Biochemist: The target is guanylate kinase from Pasteurellaceae.

Target sequence: MKTIFILPPSREELKKRLVGRGQDSEETIAKRMAEAKSEISHYSEFDYVIVNDDFQQALSELKAILTAERLKLASQEIRHKALIEQLLAK

Starting binder: EPYYDFDNAPWSVIGDNGNQIFLKDENDNVLGLYRDGDSDEYNAPLAGDPKKRFRARILEKTKDSIIVRLRDKNGKKYRVKAVPSPDIKIKPAQ

Folding the sequences together gives this model.
Amino acid sequence: MKTIFILPPSREELKKRLVGRGQDSEETIAKRMAEAKSEISHYSEFDYVIVNDDFQQALSELKAILTAERLKLASQEIRHKALIEQLLAK
Amino acid sequence: EPYYDFDNAPWSVIGDNGNQIFLKDENDNVLGLYRDGDSDEYNAPLAGDPKKRFRARILEKTKDSIIVRLRDKNGKKYRVKAVPSPDIKIKPAQ
């Protein structure tokens, strides 16, 4: 299992995204900001980190991570076992 | 032109916090669903292909699967069934 953490690009953008979910009180928004900060404090427990500023850039980076993981030798040996056996046959 | 088999390909859910849902197919094509306000609709760009953008709606959601209807800019509709990924987990902070 590989894990990827996606960060907002700034505190201001994090707050904006939290406010945009509803019409919550300032107290509720502050609680959500504190919860988000607590979750972000665990960033170093993840295998990868992406900053989600531009949606397409972040998605392209996510795809790049997935592609790189798929291309690891251990994975490719399993996926292409028949081909490798064919190429190594007599 | 890359081939995308939305209706027949296996998809997996690699991240879901309600407002952002990330799906991948077996070739690691990634569909990012970004909730439009508090509605039941999402903007759904496809990774690495800015010309392929969809509107998405969740048709059914259980702990075991999600069914999403995609609609492209021409109005063509696709159905994606995705199950939780065993290999990759994404945590959107928001």

Structural biologist: All structures and outcomes here are computed predictions, untested by experiment.

Biochemist: What does A93F do in the binder?

Structural biologist: Predicted binding is unchanged, so the starting design remains the incumbent. In this loop, alanine lies against the target's F5 and I40. Phenylalanine keeps I40 and the backbone hydrogen bond to I6, but trades F5 for P8, L14 and A36. The wider reach brings no net benefit.

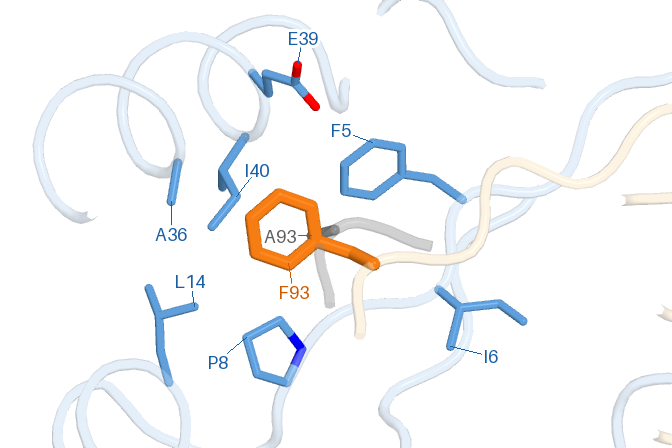
A93F near target F5, I6, P8, L14, A36 and I40, with the old side chain gray, the new one orange and the target's residues blue. Only one of the repeated predictions is pictured each time, with dashes for its possible hydrogen bonds; some don't hold up in repeat predictions, and the text doesn't count them.

Biochemist: And D87S?

Structural biologist: The mutant scores level with the incumbent and is set aside. This loop residue hydrogen-bonds to the target's K2 backbone to backbone, which serine does as readily as aspartate.

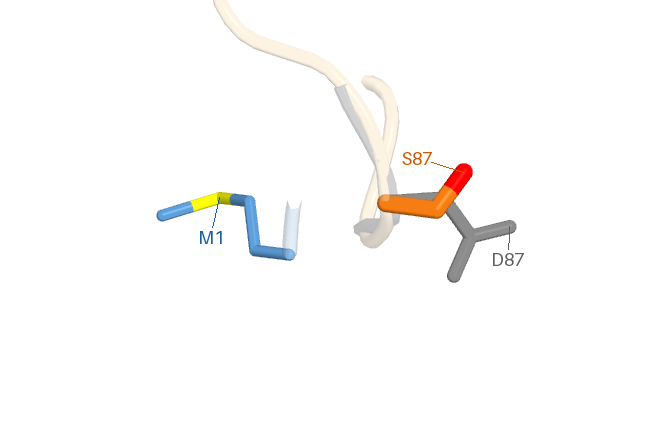
D87S beside target M1.

Biochemist: What about N27E?

Structural biologist: Computed binding holds steady, and the edit is dropped. Glutamate could in principle pair with the target's R70, but from this loop it only grazes the arginine, as asparagine does.

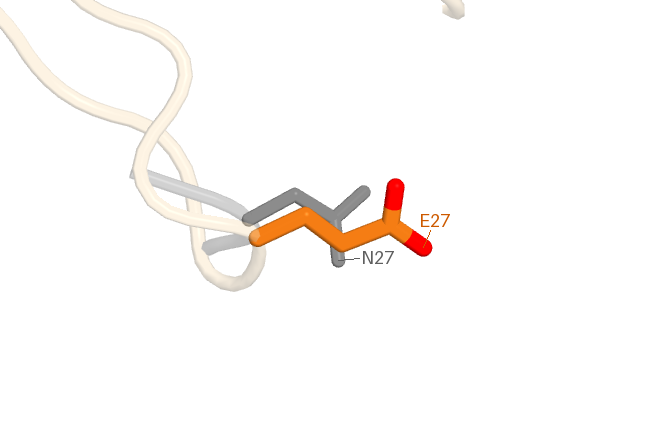
N27E, with no target residue close enough to be drawn.

Biochemist: How does Y34Q fare?

Structural biologist: Predicted binding is improved, and this mutant becomes the incumbent. Both side chains meet the target's F55 from the binder's third strand. With glutamine, binder F22 and P45 also reach F55, and P45 reaches the target's Q56, although binder V30 loses target L62. Removing the bulky ring may let its neighbours settle against the target's helix.

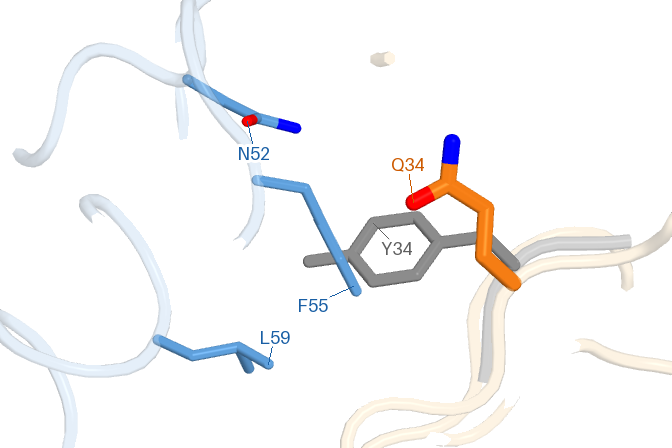
Y34Q with target N52, F55 and L59.

Biochemist: What happens with K89Y?

Structural biologist: Computed binding stays the same, so lysine stays. This position in the eighth strand keeps its backbone hydrogen bonds to the target's K2 and I4. Tyrosine adds contact with target M1, T3 and F46, while binder A93 loses target F5. The strand pairing seems to matter more than the side chain.

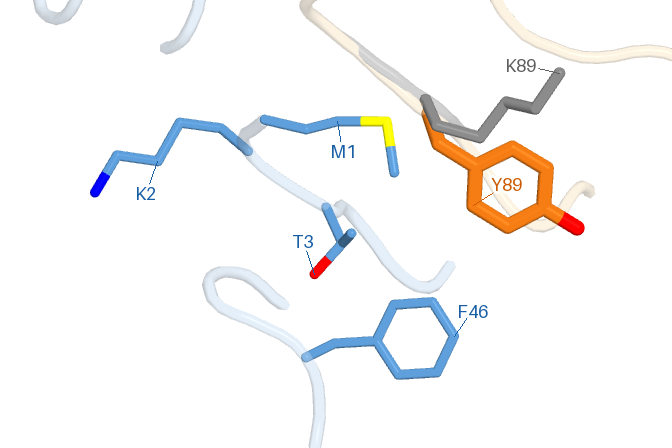
K89Y among target M1, K2, T3 and F46.

Biochemist: What about N19G, D28R, L46K and K89I together?

Structural biologist: Predicted binding is unchanged, and none is kept. In the third strand, D28R gives up a salt bridge to the target's R70 and puts like charges close together, but keeps contact with L66 and adds a hydrogen bond to T67. Binder K46 makes a backbone hydrogen bond to target Q56, I89 keeps the strand pairing and meets target M1, and position 19 has no lasting contact either way. Elsewhere, binder N29 loses its hydrogen bond to target K63. Gains and losses may cancel.

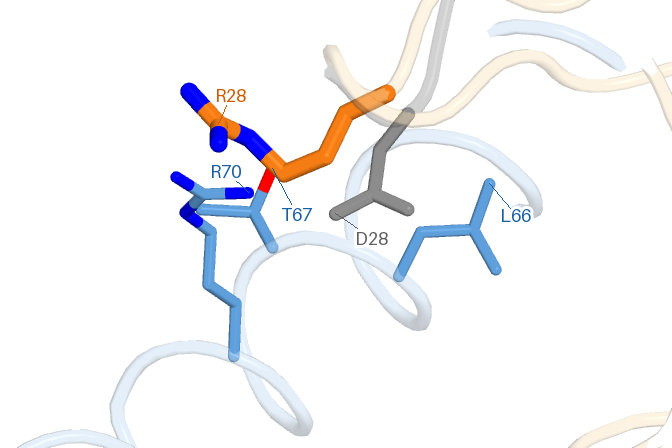
D28R with target L66, T67 and R70.

Biochemist: And D87E?

Structural biologist: It scores alongside the incumbent, which stays. The backbone bond to the target's K2 survives, as with serine, suggesting that side-chain length and charge matter little here.

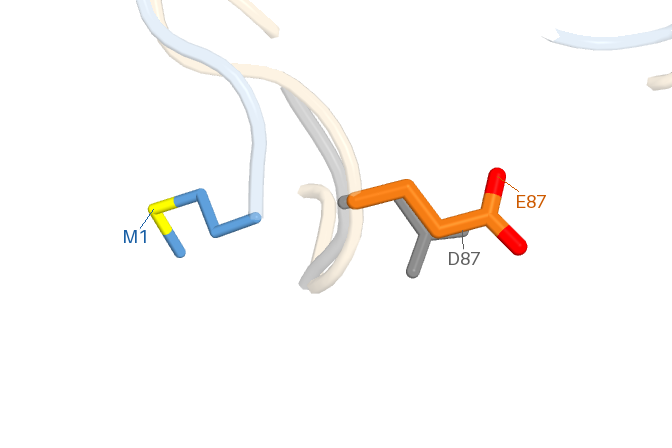
D87E beside target M1.

Biochemist: What does G32F do?

Structural biologist: Computed binding goes down, so glycine is retained. In the third strand, glycine only brushes the target's F55 and L59. Phenylalanine presses against both, but binder F22 loses both and binder Q34 loses F55. The new ring probably takes up room that the target's helix needs to sit close to the sheet.

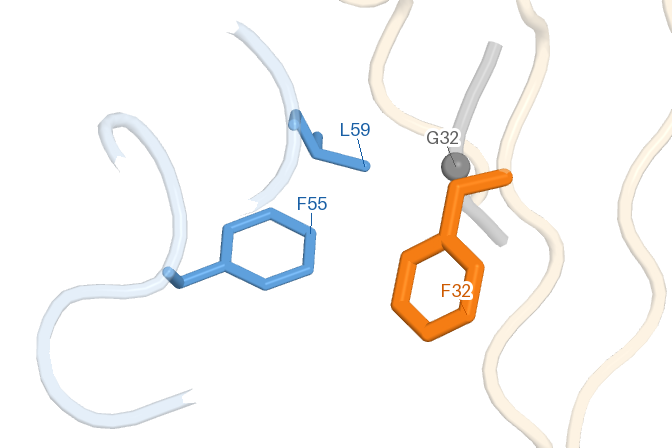
G32F against target F55 and L59.

Biochemist: How about P86K?

Structural biologist: There is no change in predicted binding, and the edit is left behind. Proline and lysine alike only skim the target's M1 from this loop, so there is little to gain or lose.

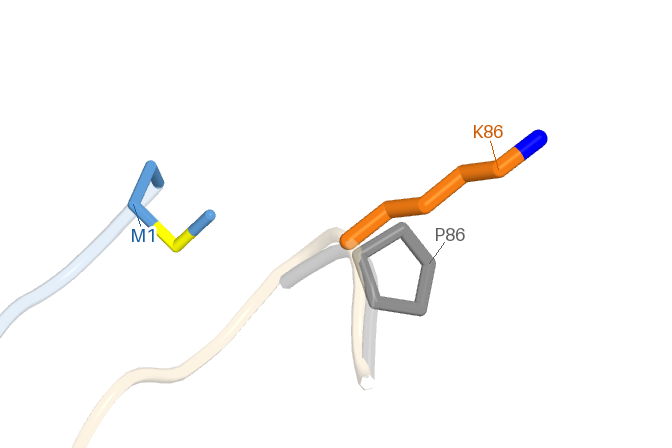
P86K near target M1.

Biochemist: What comes of combining F22N, Q34R, D87E and I88V?

Structural biologist: The mutant scores below the incumbent and is discarded. From the second strand, binder F22 spans the target's I6, F55, L59 and L62, whereas asparagine retains only L62. Binder R34, E87 and V88 preserve their contacts with target F55, K2 and L66, respectively, but binder A93 loses target F5 and its backbone bond to I6. Putting a small polar group on that hydrophobic patch is the likeliest cause, though F22N is not tested alone.

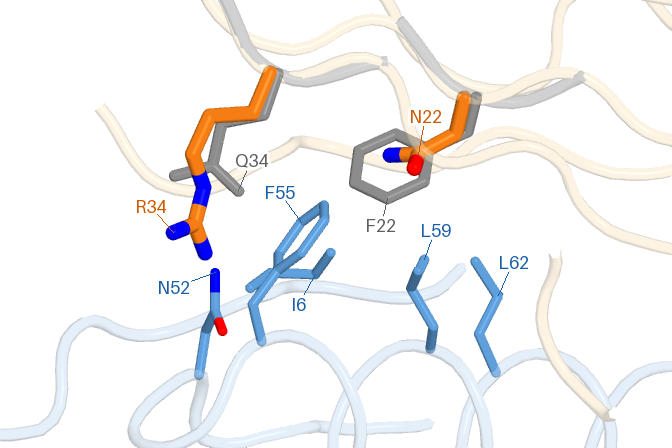
F22N and Q34R with target I6, N52, F55, L59 and L62.

Biochemist: And Q20M, D28G, G32L and P45I together?

Structural biologist: Predicted binding is reduced, and the incumbent stands. Like phenylalanine at that position, binder L32 contacts the target's F55 and L59, while binder F22 loses both and Q34 loses F55. That repetition suggests crowding, but other edits may share the blame. In the fourth strand, P45I keeps target F55 but gives up Q56 and L59. D28G removes the salt bridge to target R70, and Q20M turns a faint contact into nothing lasting.

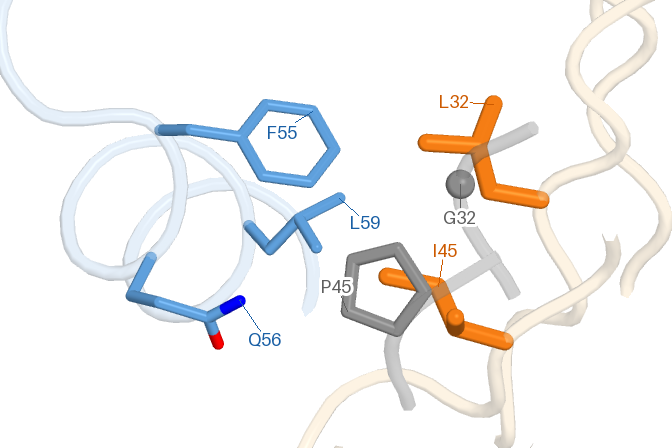
P45I and G32L with target F55, Q56 and L59.

Biochemist: What about A93S?

Structural biologist: Computed binding is about the same, so alanine remains. Serine loses contact with the target's F5 and the backbone bond to I6, and lies only loosely near I6, L7, P8 and R17. The contacts don't explain why this costs nothing, but the position tolerates both serine and phenylalanine.

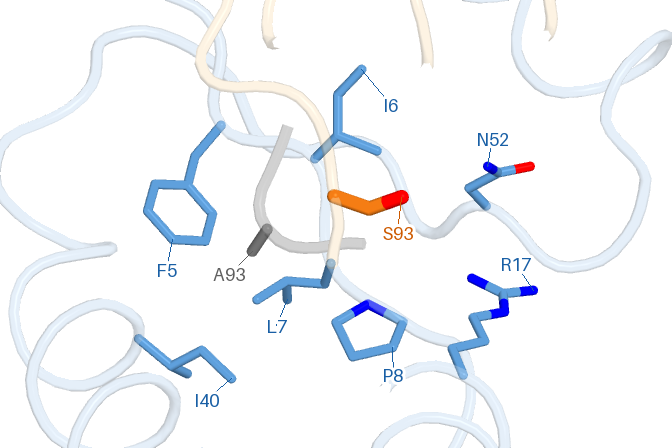
A93S near target F5, I6, L7, P8, R17, I40 and N52.

Biochemist: What does D38L do?

Structural biologist: It leaves predicted binding unchanged and is not adopted. Either side chain hardly reaches the target's R21 from this loop, so removing the negative charge breaks no salt bridge. Elsewhere, binder A93 loses target F5.

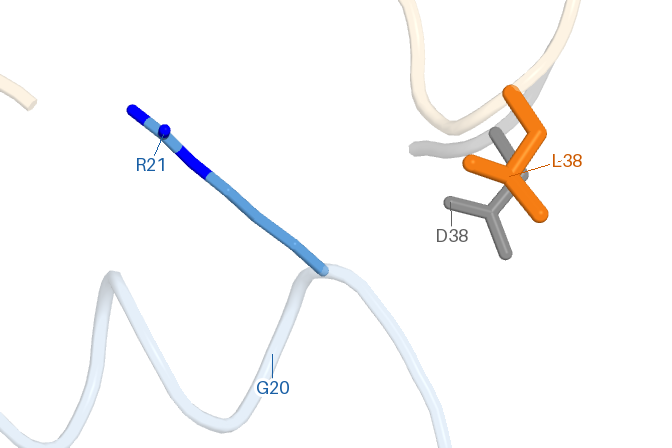
D38L near target G20 and R21.

Biochemist: And P92T?

Structural biologist: Computed binding goes up, making this the incumbent, with Y34Q still in place. Just past the eighth strand, proline only grazes the target's I6, while threonine rests against it. Binder I14 also gains target L62, and binder D28 forms a backbone hydrogen bond with target K63. Threonine suits an extended backbone and lacks proline's constraining ring, which may ease the fit along the target's strand.

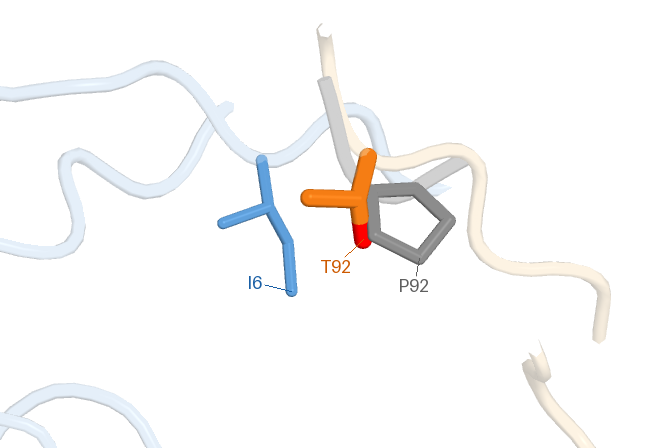
P92T beside target I6.

Biochemist: How do G18P, Q20M, D38A and A47V fare together?

Structural biologist: The mutant scores above the incumbent and replaces it, carrying all four edits forward. Loop residue V47 offers more hydrophobic surface than alanine to the same target residues, L59 and K63. Binder M20 lies against target F55, as glutamine does in the design it replaces, and may suit the ring better. Binder P18 has no lasting contact, and A38 only brushes target R21.

Elsewhere, binder N19 gains target R21, T92 hydrogen-bonds to the target's I6 backbone, and A93 exchanges target F5 for A36. Binder K91 loses a salt bridge to target E39, and binder I14 loses target L62. No single edit can be credited.

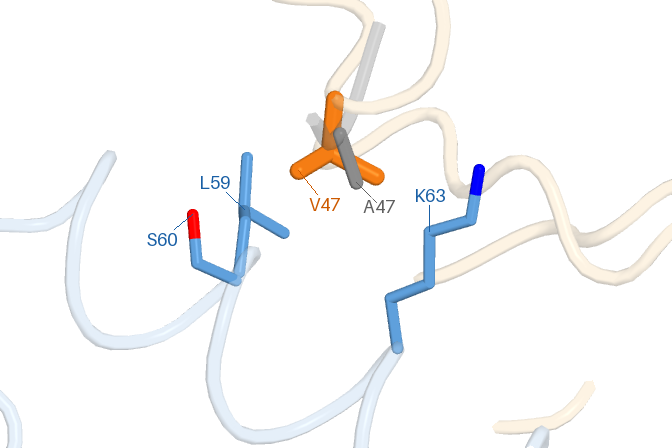
A47V with target L59, S60 and K63.

Biochemist: What about I88Y?

Structural biologist: Predicted binding is unchanged, so isoleucine stays. From the eighth strand, both side chains contact the target's L66. Tyrosine also reaches the target's K2 and E69, but covering these charged residues apparently adds little.

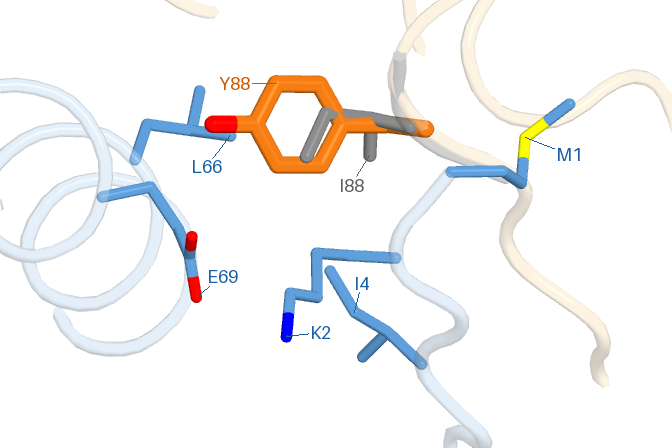
I88Y with target M1, K2, I4, L66 and E69.

Biochemist: Which design is best overall?

Structural biologist: The one carrying G18P, Q20M, Y34Q, D38A, A47V and P92T. Its predicted binding is far better than the starting design's, and its interface is modelled with confidence.

Final binder: EPYYDFDNAPWSVIGDNPNMIFLKDENDNVLGLQRDGASDEYNAPLVGDPKKRFRARILEKTKDSIIVRLRDKNGKKYRVKAVPSPDIKIKTAQ

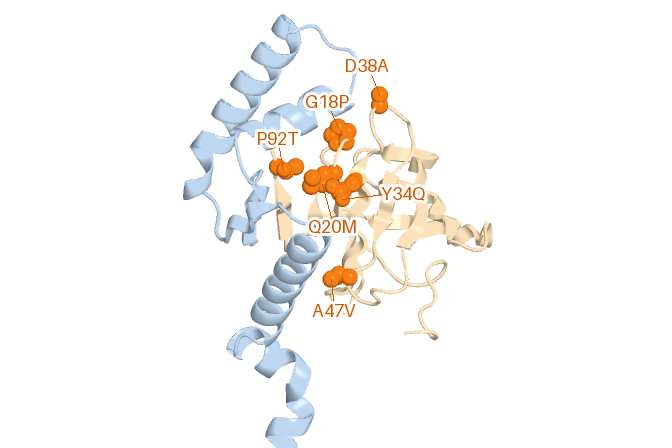
The final complex, with the target pale blue, the binder pale orange and side chains that differ from the start as orange spheres.

Biochemist: So what does this target want from a binder?

Structural biologist: The predictions favor an extended edge that pairs with the target's strand. Binder positions 87, 89 and 91 make backbone bonds to target K2, I4 and I6, and side chains can vary at 87 and 89. Hydrophobic I90 covers target I4, I6 and L62, and threonine is preferred to proline at binder position 92. Beyond it, binder Q94 hydrogen-bonds to target I6, L7, R17, R21 and N52.

They also favor a close, largely hydrophobic fit against the target's F55, L59, L62 and L66. The binder supplies an aromatic ring at 22, with support from M20, V30, P45, V47 and I88, and does better with glutamine than tyrosine at 34. Binder N29 and D28 add polar links to target K63 and R70, though both links are lost in a combined mutant with no net cost.

Avoid bulk at binder position 32 and, probably, a small polar residue at 22. Larger side chains at 88, 89 and 93 touch more of the target without improving predicted binding, so leaving room for the central contacts appears to matter more than adding peripheral ones.